User: The target is a STAS/SEC14 domain-containing protein from Candidatus Lokiarchaeota.

Target sequence: MKRGNQYYSVEADQEKNRVHFVMQGTIPDVETISNFEPDWHTTVGELKSGFTILGDLSKCAPLPEDVEALNQQVQGWLMQQGCSKVAQLVGDLNVMSQVNSFAERSGMKNVLRAFNIRRTAEMWLDMK

Starting antibody Fv, numbered sequentially along each chain: VH: EVQLVESGGGLVQPGGSLRLSCAASEFTISSNPMSWVRQAPGKGLEWVSVIFLFLSKSYADSVKGRFTISRDSSKNTLYLQMNSLRAEDTAVYYCARENGANGLDYWGQGTLVTVSS VL: DIQMTQPPSPLFASVGDRVTITCRASQSTGYGVAWYQQKPGKAPKLLIYKADNLGSGVPSRFSGSGSETEFTLTISSLQPDDFATYYCQQSGNTQYTFGQGTKVEIK

A model of the two together, with the target as the first chain:
Amino acid sequence: MKRGNQYYSVEADQEKNRVHFVMQGTIPDVETISNFEPDWHTTVGELKSGFTILGDLSKCAPLPEDVEALNQQVQGWLMQQGCSKVAQLVGDLNVMSQVNSFAERSGMKNVLRAFNIRRTAEMWLDMK
Amino acid sequence: EVQLVESGGGLVQPGGSLRLSCAASEFTISSNPMSWVRQAPGKGLEWVSVIFLFLSKSYADSVKGRFTISRDSSKNTLYLQMNSLRAEDTAVYYCARENGANGLDYWGQGTLVTVSS
Amino acid sequence: DIQMTQPPSPLFASVGDRVTITCRASQSTGYGVAWYQQKPGKAPKLLIYKADNLGSGVPSRFSGSGSETEFTLTISSLQPDDFATYYCQQSGNTQYTFGQGTKVEIK
């Protein structure tokens, strides 16, 4: 079941044990995405520990501080719920390099990785 | 052992207000979604409200606009502010902790709220 | 709201019986159903979460099954301790509605 609004969506893929996540457009504030946290919670409830996330942010403008803080807090919670890998599709090669450098330097290269091609992200999530 | 202790119940007139508290021990209250569930005497369970980890809250239609769920992390305590109380709000009110998979795995003993003239 | 409907109370049974209680949702909940046991004067106890996962410390004679709109709690061999009221609860959305409850009584 796909949950969200015009700015984001989350959908459980039980066959792959994966969340398909999209953020897009220019999100003005946390009130615009007031169901973001519950939608993630309910969607993850349909999956098993060890689930992966394919996040498509390639059409998303930079997030305001409050929205970014909420997204970071939800990401921390997702790791506590047994998320094993996150592939992040981005539209900017500088953003991709920044995410991948952060993952490398923080010891998270096996858990978090940015891509600019969906198929490559899916192949990485399918490994192991 | 996780423990939840409700307090603040009592007798109140219709139209009145009451604040329930739920003190948590052995876990940090902001680490799990928390719910209020009520049970009228001789009746079934009715979910009332949930607060998620950050900004999100949800309410049953029967209490929307009248009840407010909140928490104070410094006191490790969940609250339910109940305004504009009605006779049909008479119930035992439980607080409950959600596990990471949408089950209410720990419950308090409940606190009785009686709304009567 | 997603409405959760259980069979009317009481459900009469004897020790040793296989007991099934069905819960129907008015809309799909995915796997988002939990089952609770409640005895008079006590708080409910979680039995099953996510349709088929056994709660901590719950005896293996309890099991859950189902998805989408139809869910079943099964007690494989009823014990004296199992005479109680059983509730289903949905979490397919953030309106965590309960069924009306089914009381299992001695035949």

Advisor: All structures and binding outcomes here are predictions, with no laboratory measurements behind them.

User: What does heavy-chain A101L do?

Advisor: It is predicted to be damaging. A101, in CDR-H3, has no persistent target contact, and the leucine mutant cannot be placed reliably, so the contacts leave the loss unexplained.

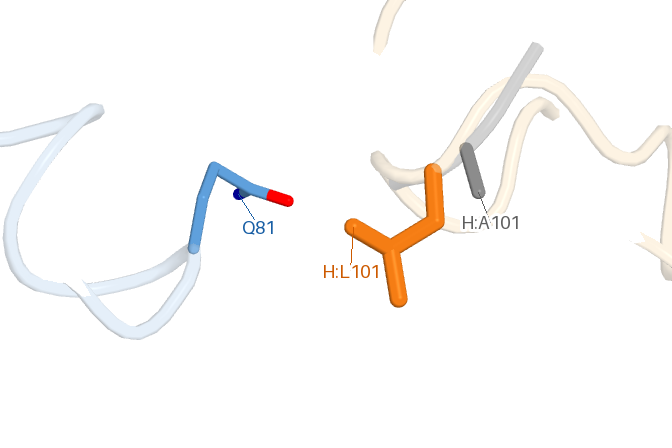
Heavy-chain A101L near target Q81, with the old side chain gray, the new one orange and target residues blue. In every panel, a dashed line is a polar contact in that particular model; some don't hold up in repeat predictions, and the text doesn't count them.

User: And heavy-chain S56L?

Advisor: Predicted affinity decreases sharply. This CDR-H2 serine hydrogen-bonds to target E37 and the S34 backbone, and rests against E37 and P38. The mutant's pose is uncertain, but losing a small hydroxyl-bearing side chain is a plausible cause.

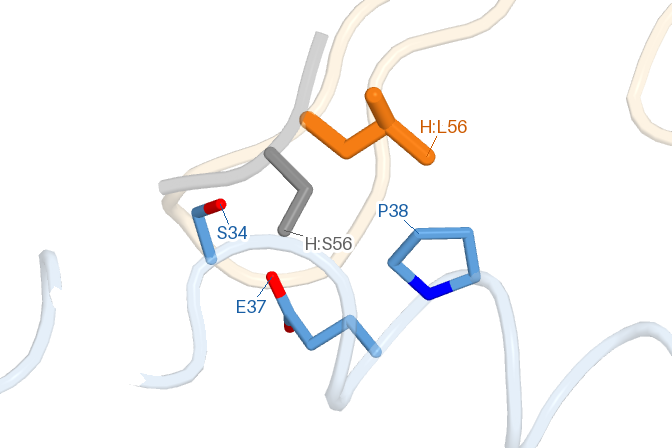
Heavy-chain S56L with target S34, E37 and P38.

User: What about heavy-chain G100D?

Advisor: It scores below the working design, which is still the starting sequence. G100 in CDR-H3 only grazes target Q81, and the mutant has no dependable pose. The loop may need glycine's flexibility or small size.

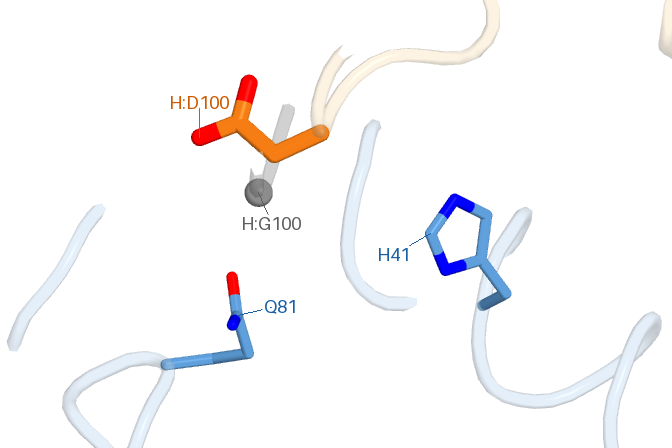
Heavy-chain G100D with target H41 and Q81.

User: Suppose heavy-chain L55I and S56R are combined with light-chain G30P?

Advisor: That mutant is predicted to bind much more weakly, and its placement is unclear. Beforehand, heavy-chain L55 touches target V30, while light-chain G30 has no lasting contact. Removing the serine hydroxyl again is a likely contributor, though the substitutions are not separated.

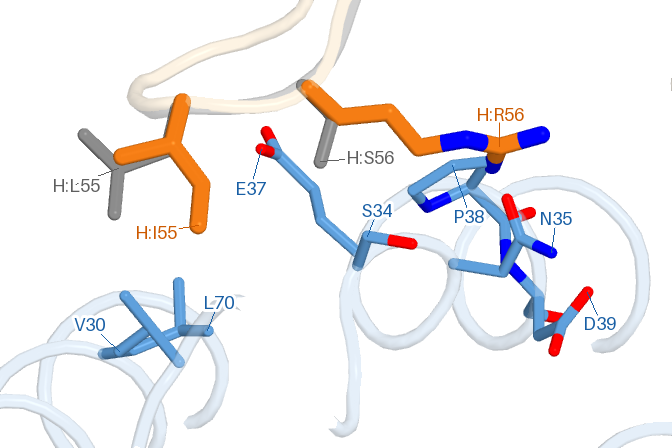
Heavy-chain S56R and L55I, overlaid on the earlier pose, near target V30, S34, E37 and P38.

User: How does heavy-chain S56M fare?

Advisor: It is far inferior by the score, with no trustworthy pose. Methionine is flexible, but cannot replace serine's hydrogen bonds to target S34 and E37. Together with the leucine and arginine mutants, this suggests a need for something small and polar.

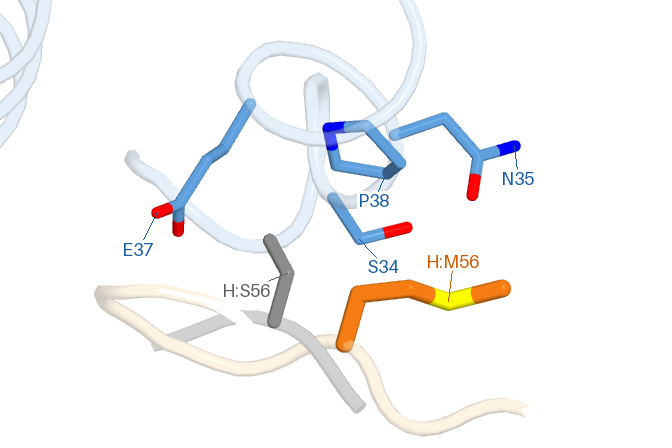
Heavy-chain S56M with target S34, N35, E37 and P38.

User: And heavy-chain F54R and N102K with light-chain S91L?

Advisor: The set is predicted to be very damaging. In the working design, heavy-chain F54 lies against target E37, Q73 and V74, heavy-chain N102 hydrogen-bonds to target H41, and light-chain S91 brushes target T42. The mutant's geometry is unresolved, and no single substitution can be blamed.

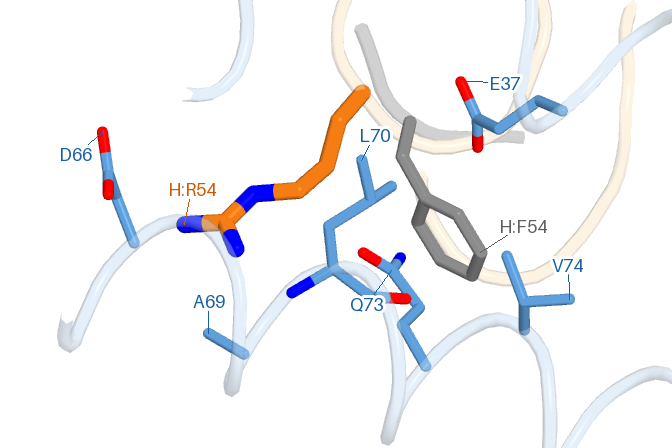
Heavy-chain F54R with target E37, L70, Q73 and V74.

User: What happens with heavy-chain N99K?

Advisor: Predicted affinity increases, and this becomes the working design. Neither asparagine nor lysine holds a steady target contact. Elsewhere, heavy-chain A101 settles against target V44 and W77, and light-chain Y31 against target K48, although heavy-chain S56 loses packing with target E37 and light-chain T94 with target P38. The benefit may be indirect, through the shape of CDR-H3.

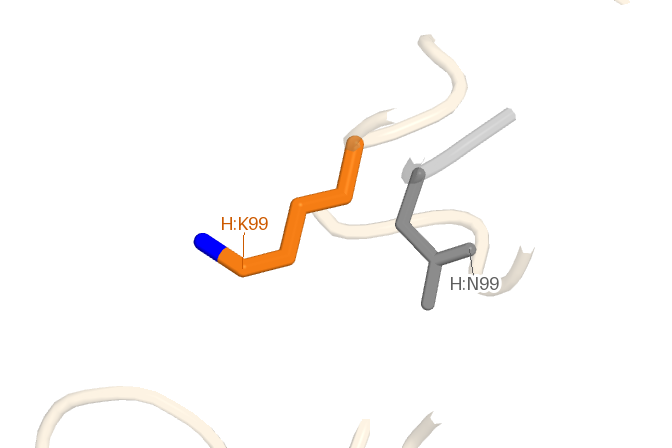
Heavy-chain N99K, with no target residue close enough to draw.

User: What does heavy-chain A101L do in this background?

Advisor: It scores below the working design. Alanine already touches target V44 and W77, and its backbone bonds to Q81. Leucine keeps these, adding contact with Q81 and a backbone bond to H41. However, heavy-chain G100 loses its bond to target H41, and heavy-chain F54 leaves target Q73 and V74. The extra bulk may shift the surrounding fit.

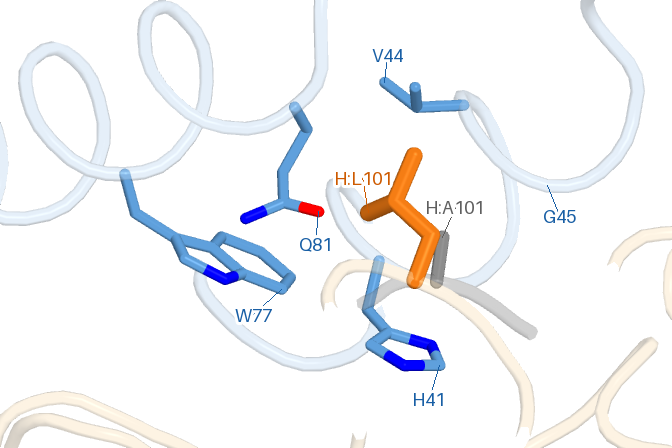
Heavy-chain A101L with target H41, V44, W77 and Q81.

User: How about heavy-chain F52T and F54H with light-chain Y31Q?

Advisor: Predicted affinity falls steeply, and no reliable arrangement emerges. Heavy-chain F52 ordinarily covers target E37, P38 and H41, heavy-chain F54 reaches target L70 and V74, and light-chain Y31 lies along target E46, L47 and K48. Smaller, more polar replacements probably sacrifice packing, though their individual effects are unknown.

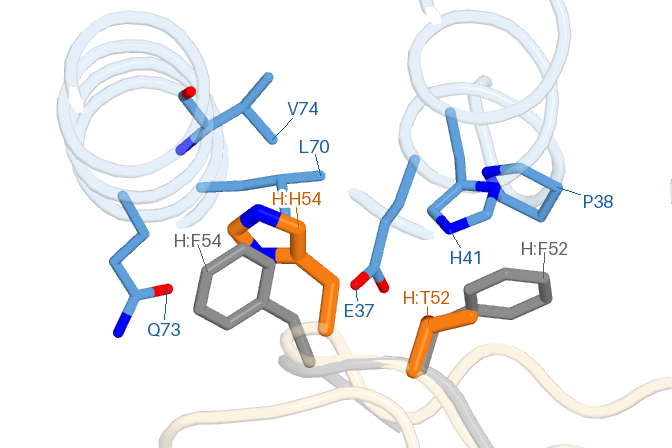
Heavy-chain F54H and F52T, overlaid on the earlier pose, with target E37, P38, H41, L70 and V74.

User: And heavy-chain S31D, F52Y and L55V?

Advisor: This mutant is superior by the score and becomes the working design. Y52 preserves the ring's contacts with target E37, P38 and H41. V55 forms a backbone hydrogen bond to target E37, which leucine only skimmed, and D31 comes lightly against target W77 and Q80, where serine had no steady contact. The heavy-chain S30 and L53 backbones gain bonds to target Q73, while heavy-chain F54 loses packing with target E37, Q73 and V74. Credit belongs to the combination.

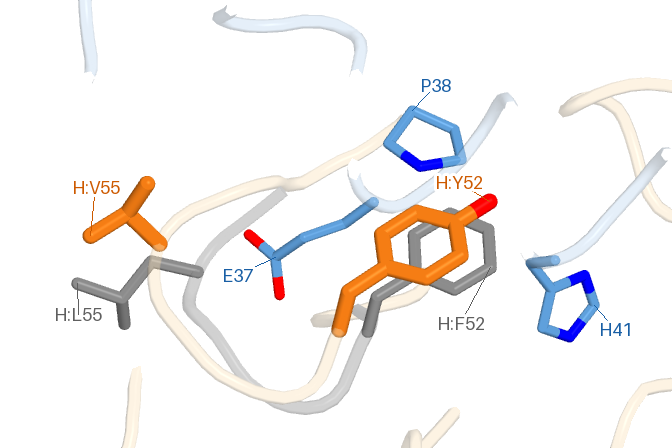
Heavy-chain F52Y and L55V with target E37, P38 and H41.

User: What does heavy-chain F54G do?

Advisor: It is predicted to be tolerated, scoring about level, so the working design keeps F54. Glycine gives up the ring's contacts with target A69 and L70 but retains the backbone bond to E37. In this background, the backbone seems to matter more than the side chain.

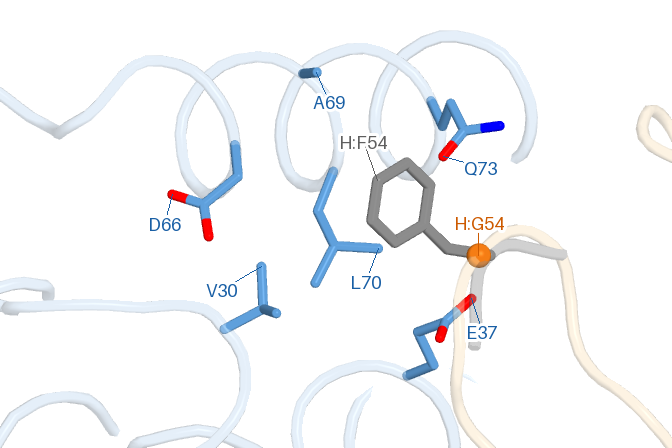
Heavy-chain F54G with target E37, A69 and L70.

User: And light-chain G92Y?

Advisor: It is predicted to be advantageous and is carried forward. This CDR-L3 glycine has only glancing contact with target R3 and T42. Tyrosine leans on T42 and E46, hydrogen-bonds to R3 and E46, and bonds through its backbone to T42. Light-chain Y31 also gains a backbone bond to target G45. A ring tipped with a hydroxyl appears well suited to filling space between charged side chains.

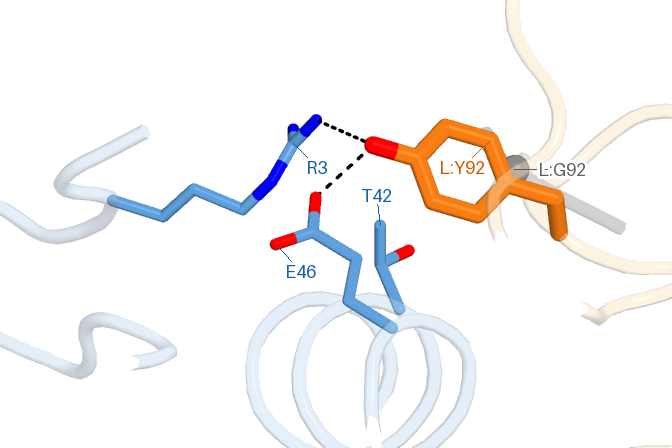
Light-chain G92Y with target R3, T42 and E46.

User: What about heavy-chain G100E with light-chain Y31W and K50D?

Advisor: The mutant scores far below the working design, and its binding mode is uncertain. Light-chain K50 normally hydrogen-bonds to the target backbone at V44 and L47, presumably to carbonyls, which aspartate cannot do. Tryptophan may also fit poorly along target E46 to K48, and glutamate may crowd the glycine site near target H41, W77 and Q81. Any of these could contribute.

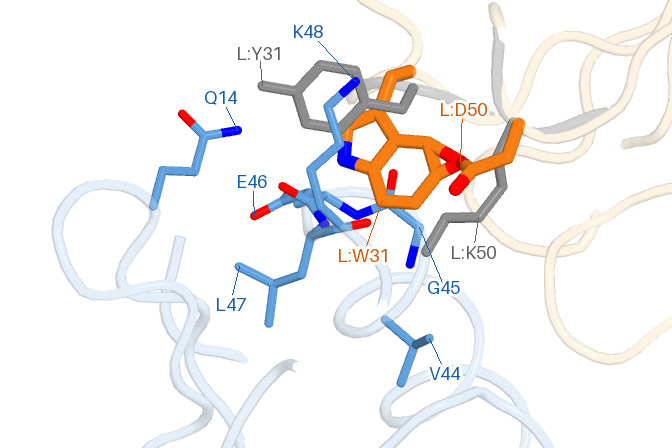
Light-chain Y31W and K50D, overlaid on the earlier pose, with target V44, G45, E46, L47 and K48.

User: And heavy-chain V55Y with light-chain S91Y and Y96H?

Advisor: Much weaker binding is predicted. Heavy-chain Y55 keeps the backbone bond to target E37, and light-chain Y91 gains little contact. Light-chain Y96 both touches and hydrogen-bonds to target H41, whereas histidine there makes no stable contact. Heavy-chain A101 also loses target W77. These losses could explain the decline, without isolating one substitution.

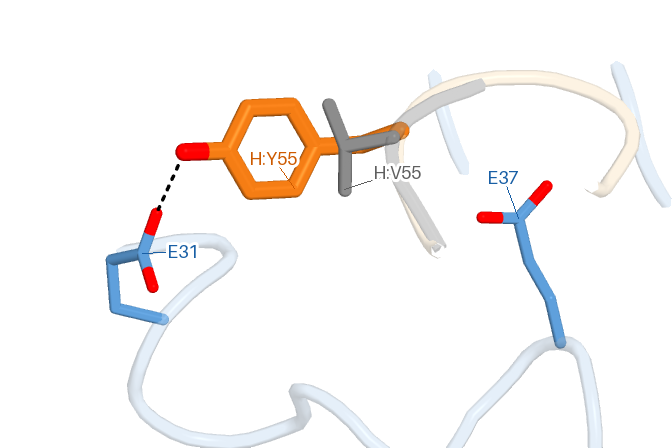
Heavy-chain V55Y with target E31 and E37.

User: How do heavy-chain L53G and G100D fare with light-chain G30P?

Advisor: They are far inferior by the score. Heavy-chain G53 retains the backbone bond to target E37 but loses leucine's packing against Q73 and W77. Heavy-chain G100D, already unfavorable alone, leaves just a faint contact with target Q81. Light-chain P30 gains contact with target E46, but light-chain Y31 and K50 lose bonds to target G45 and V44, respectively. The damage may be shared.

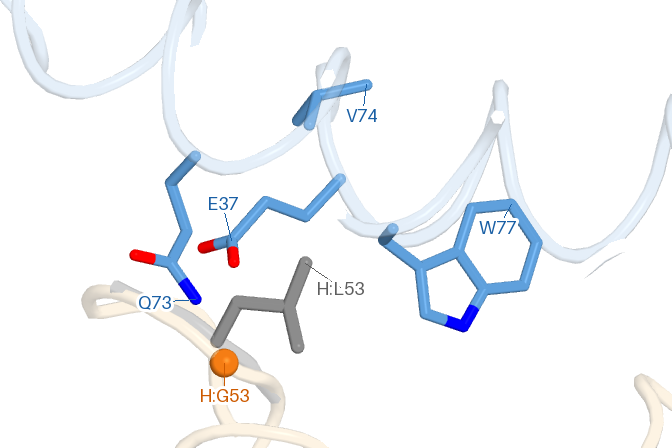
Heavy-chain L53G with target E37, Q73, V74 and W77.

User: Which design is best overall, and what does this target want?

Advisor: The best carries heavy-chain S31D, F52Y, L55V and N99K with light-chain G92Y, and scores far above the start, with a confidently modelled interface.

Final sequence: VH: EVQLVESGGGLVQPGGSLRLSCAASEFTISDNPMSWVRQAPGKGLEWVSVIYLFVSKSYADSVKGRFTISRDSSKNTLYLQMNSLRAEDTAVYYCAREKGANGLDYWGQGTLVTVSS VL: DIQMTQPPSPLFASVGDRVTITCRASQSTGYGVAWYQQKPGKAPKLLIYKADNLGSGVPSRFSGSGSETEFTLTISSLQPDDFATYYCQQSYNTQYTFGQGTKVEIK

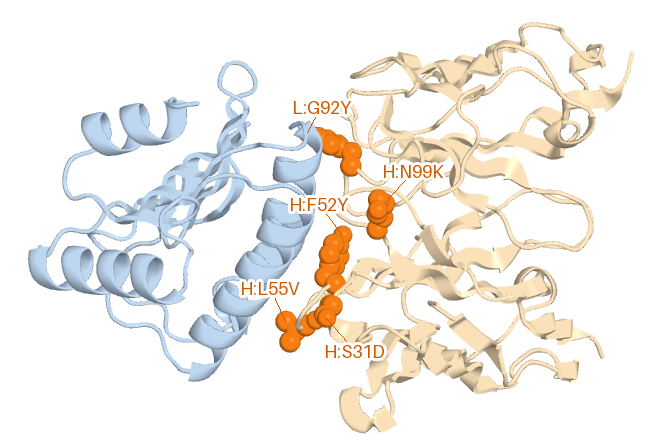
The final complex, with the target pale blue, the binder pale orange and side chains that differ from the start as orange spheres.

The predictions favor gripping the target's helical surface from E37 to E46. On the heavy chain, that means backbone bonds from positions 53 to 56 to target E37, serine at 56 and an aromatic ring at 52. Leucine at 53 and alanine at 101 meet target W77, and E98 bonds to target H41. Lysine at 99 seems to help indirectly, while the ring at 54 appears dispensable.

On the light chain, the favored design has tyrosines at 92 for target R3, T42 and E46, at 96 for target H41, and at 31 along target E46 to K48, with lysine at 50 bonding to the target backbone.

The predictions argue against large replacements for heavy-chain S56, leucine at heavy-chain 101 and acidic residues at heavy-chain 100. Replacing light-chain Y31, K50 or Y96, or heavy-chain L53, also looks risky, although that evidence comes only from combined substitutions.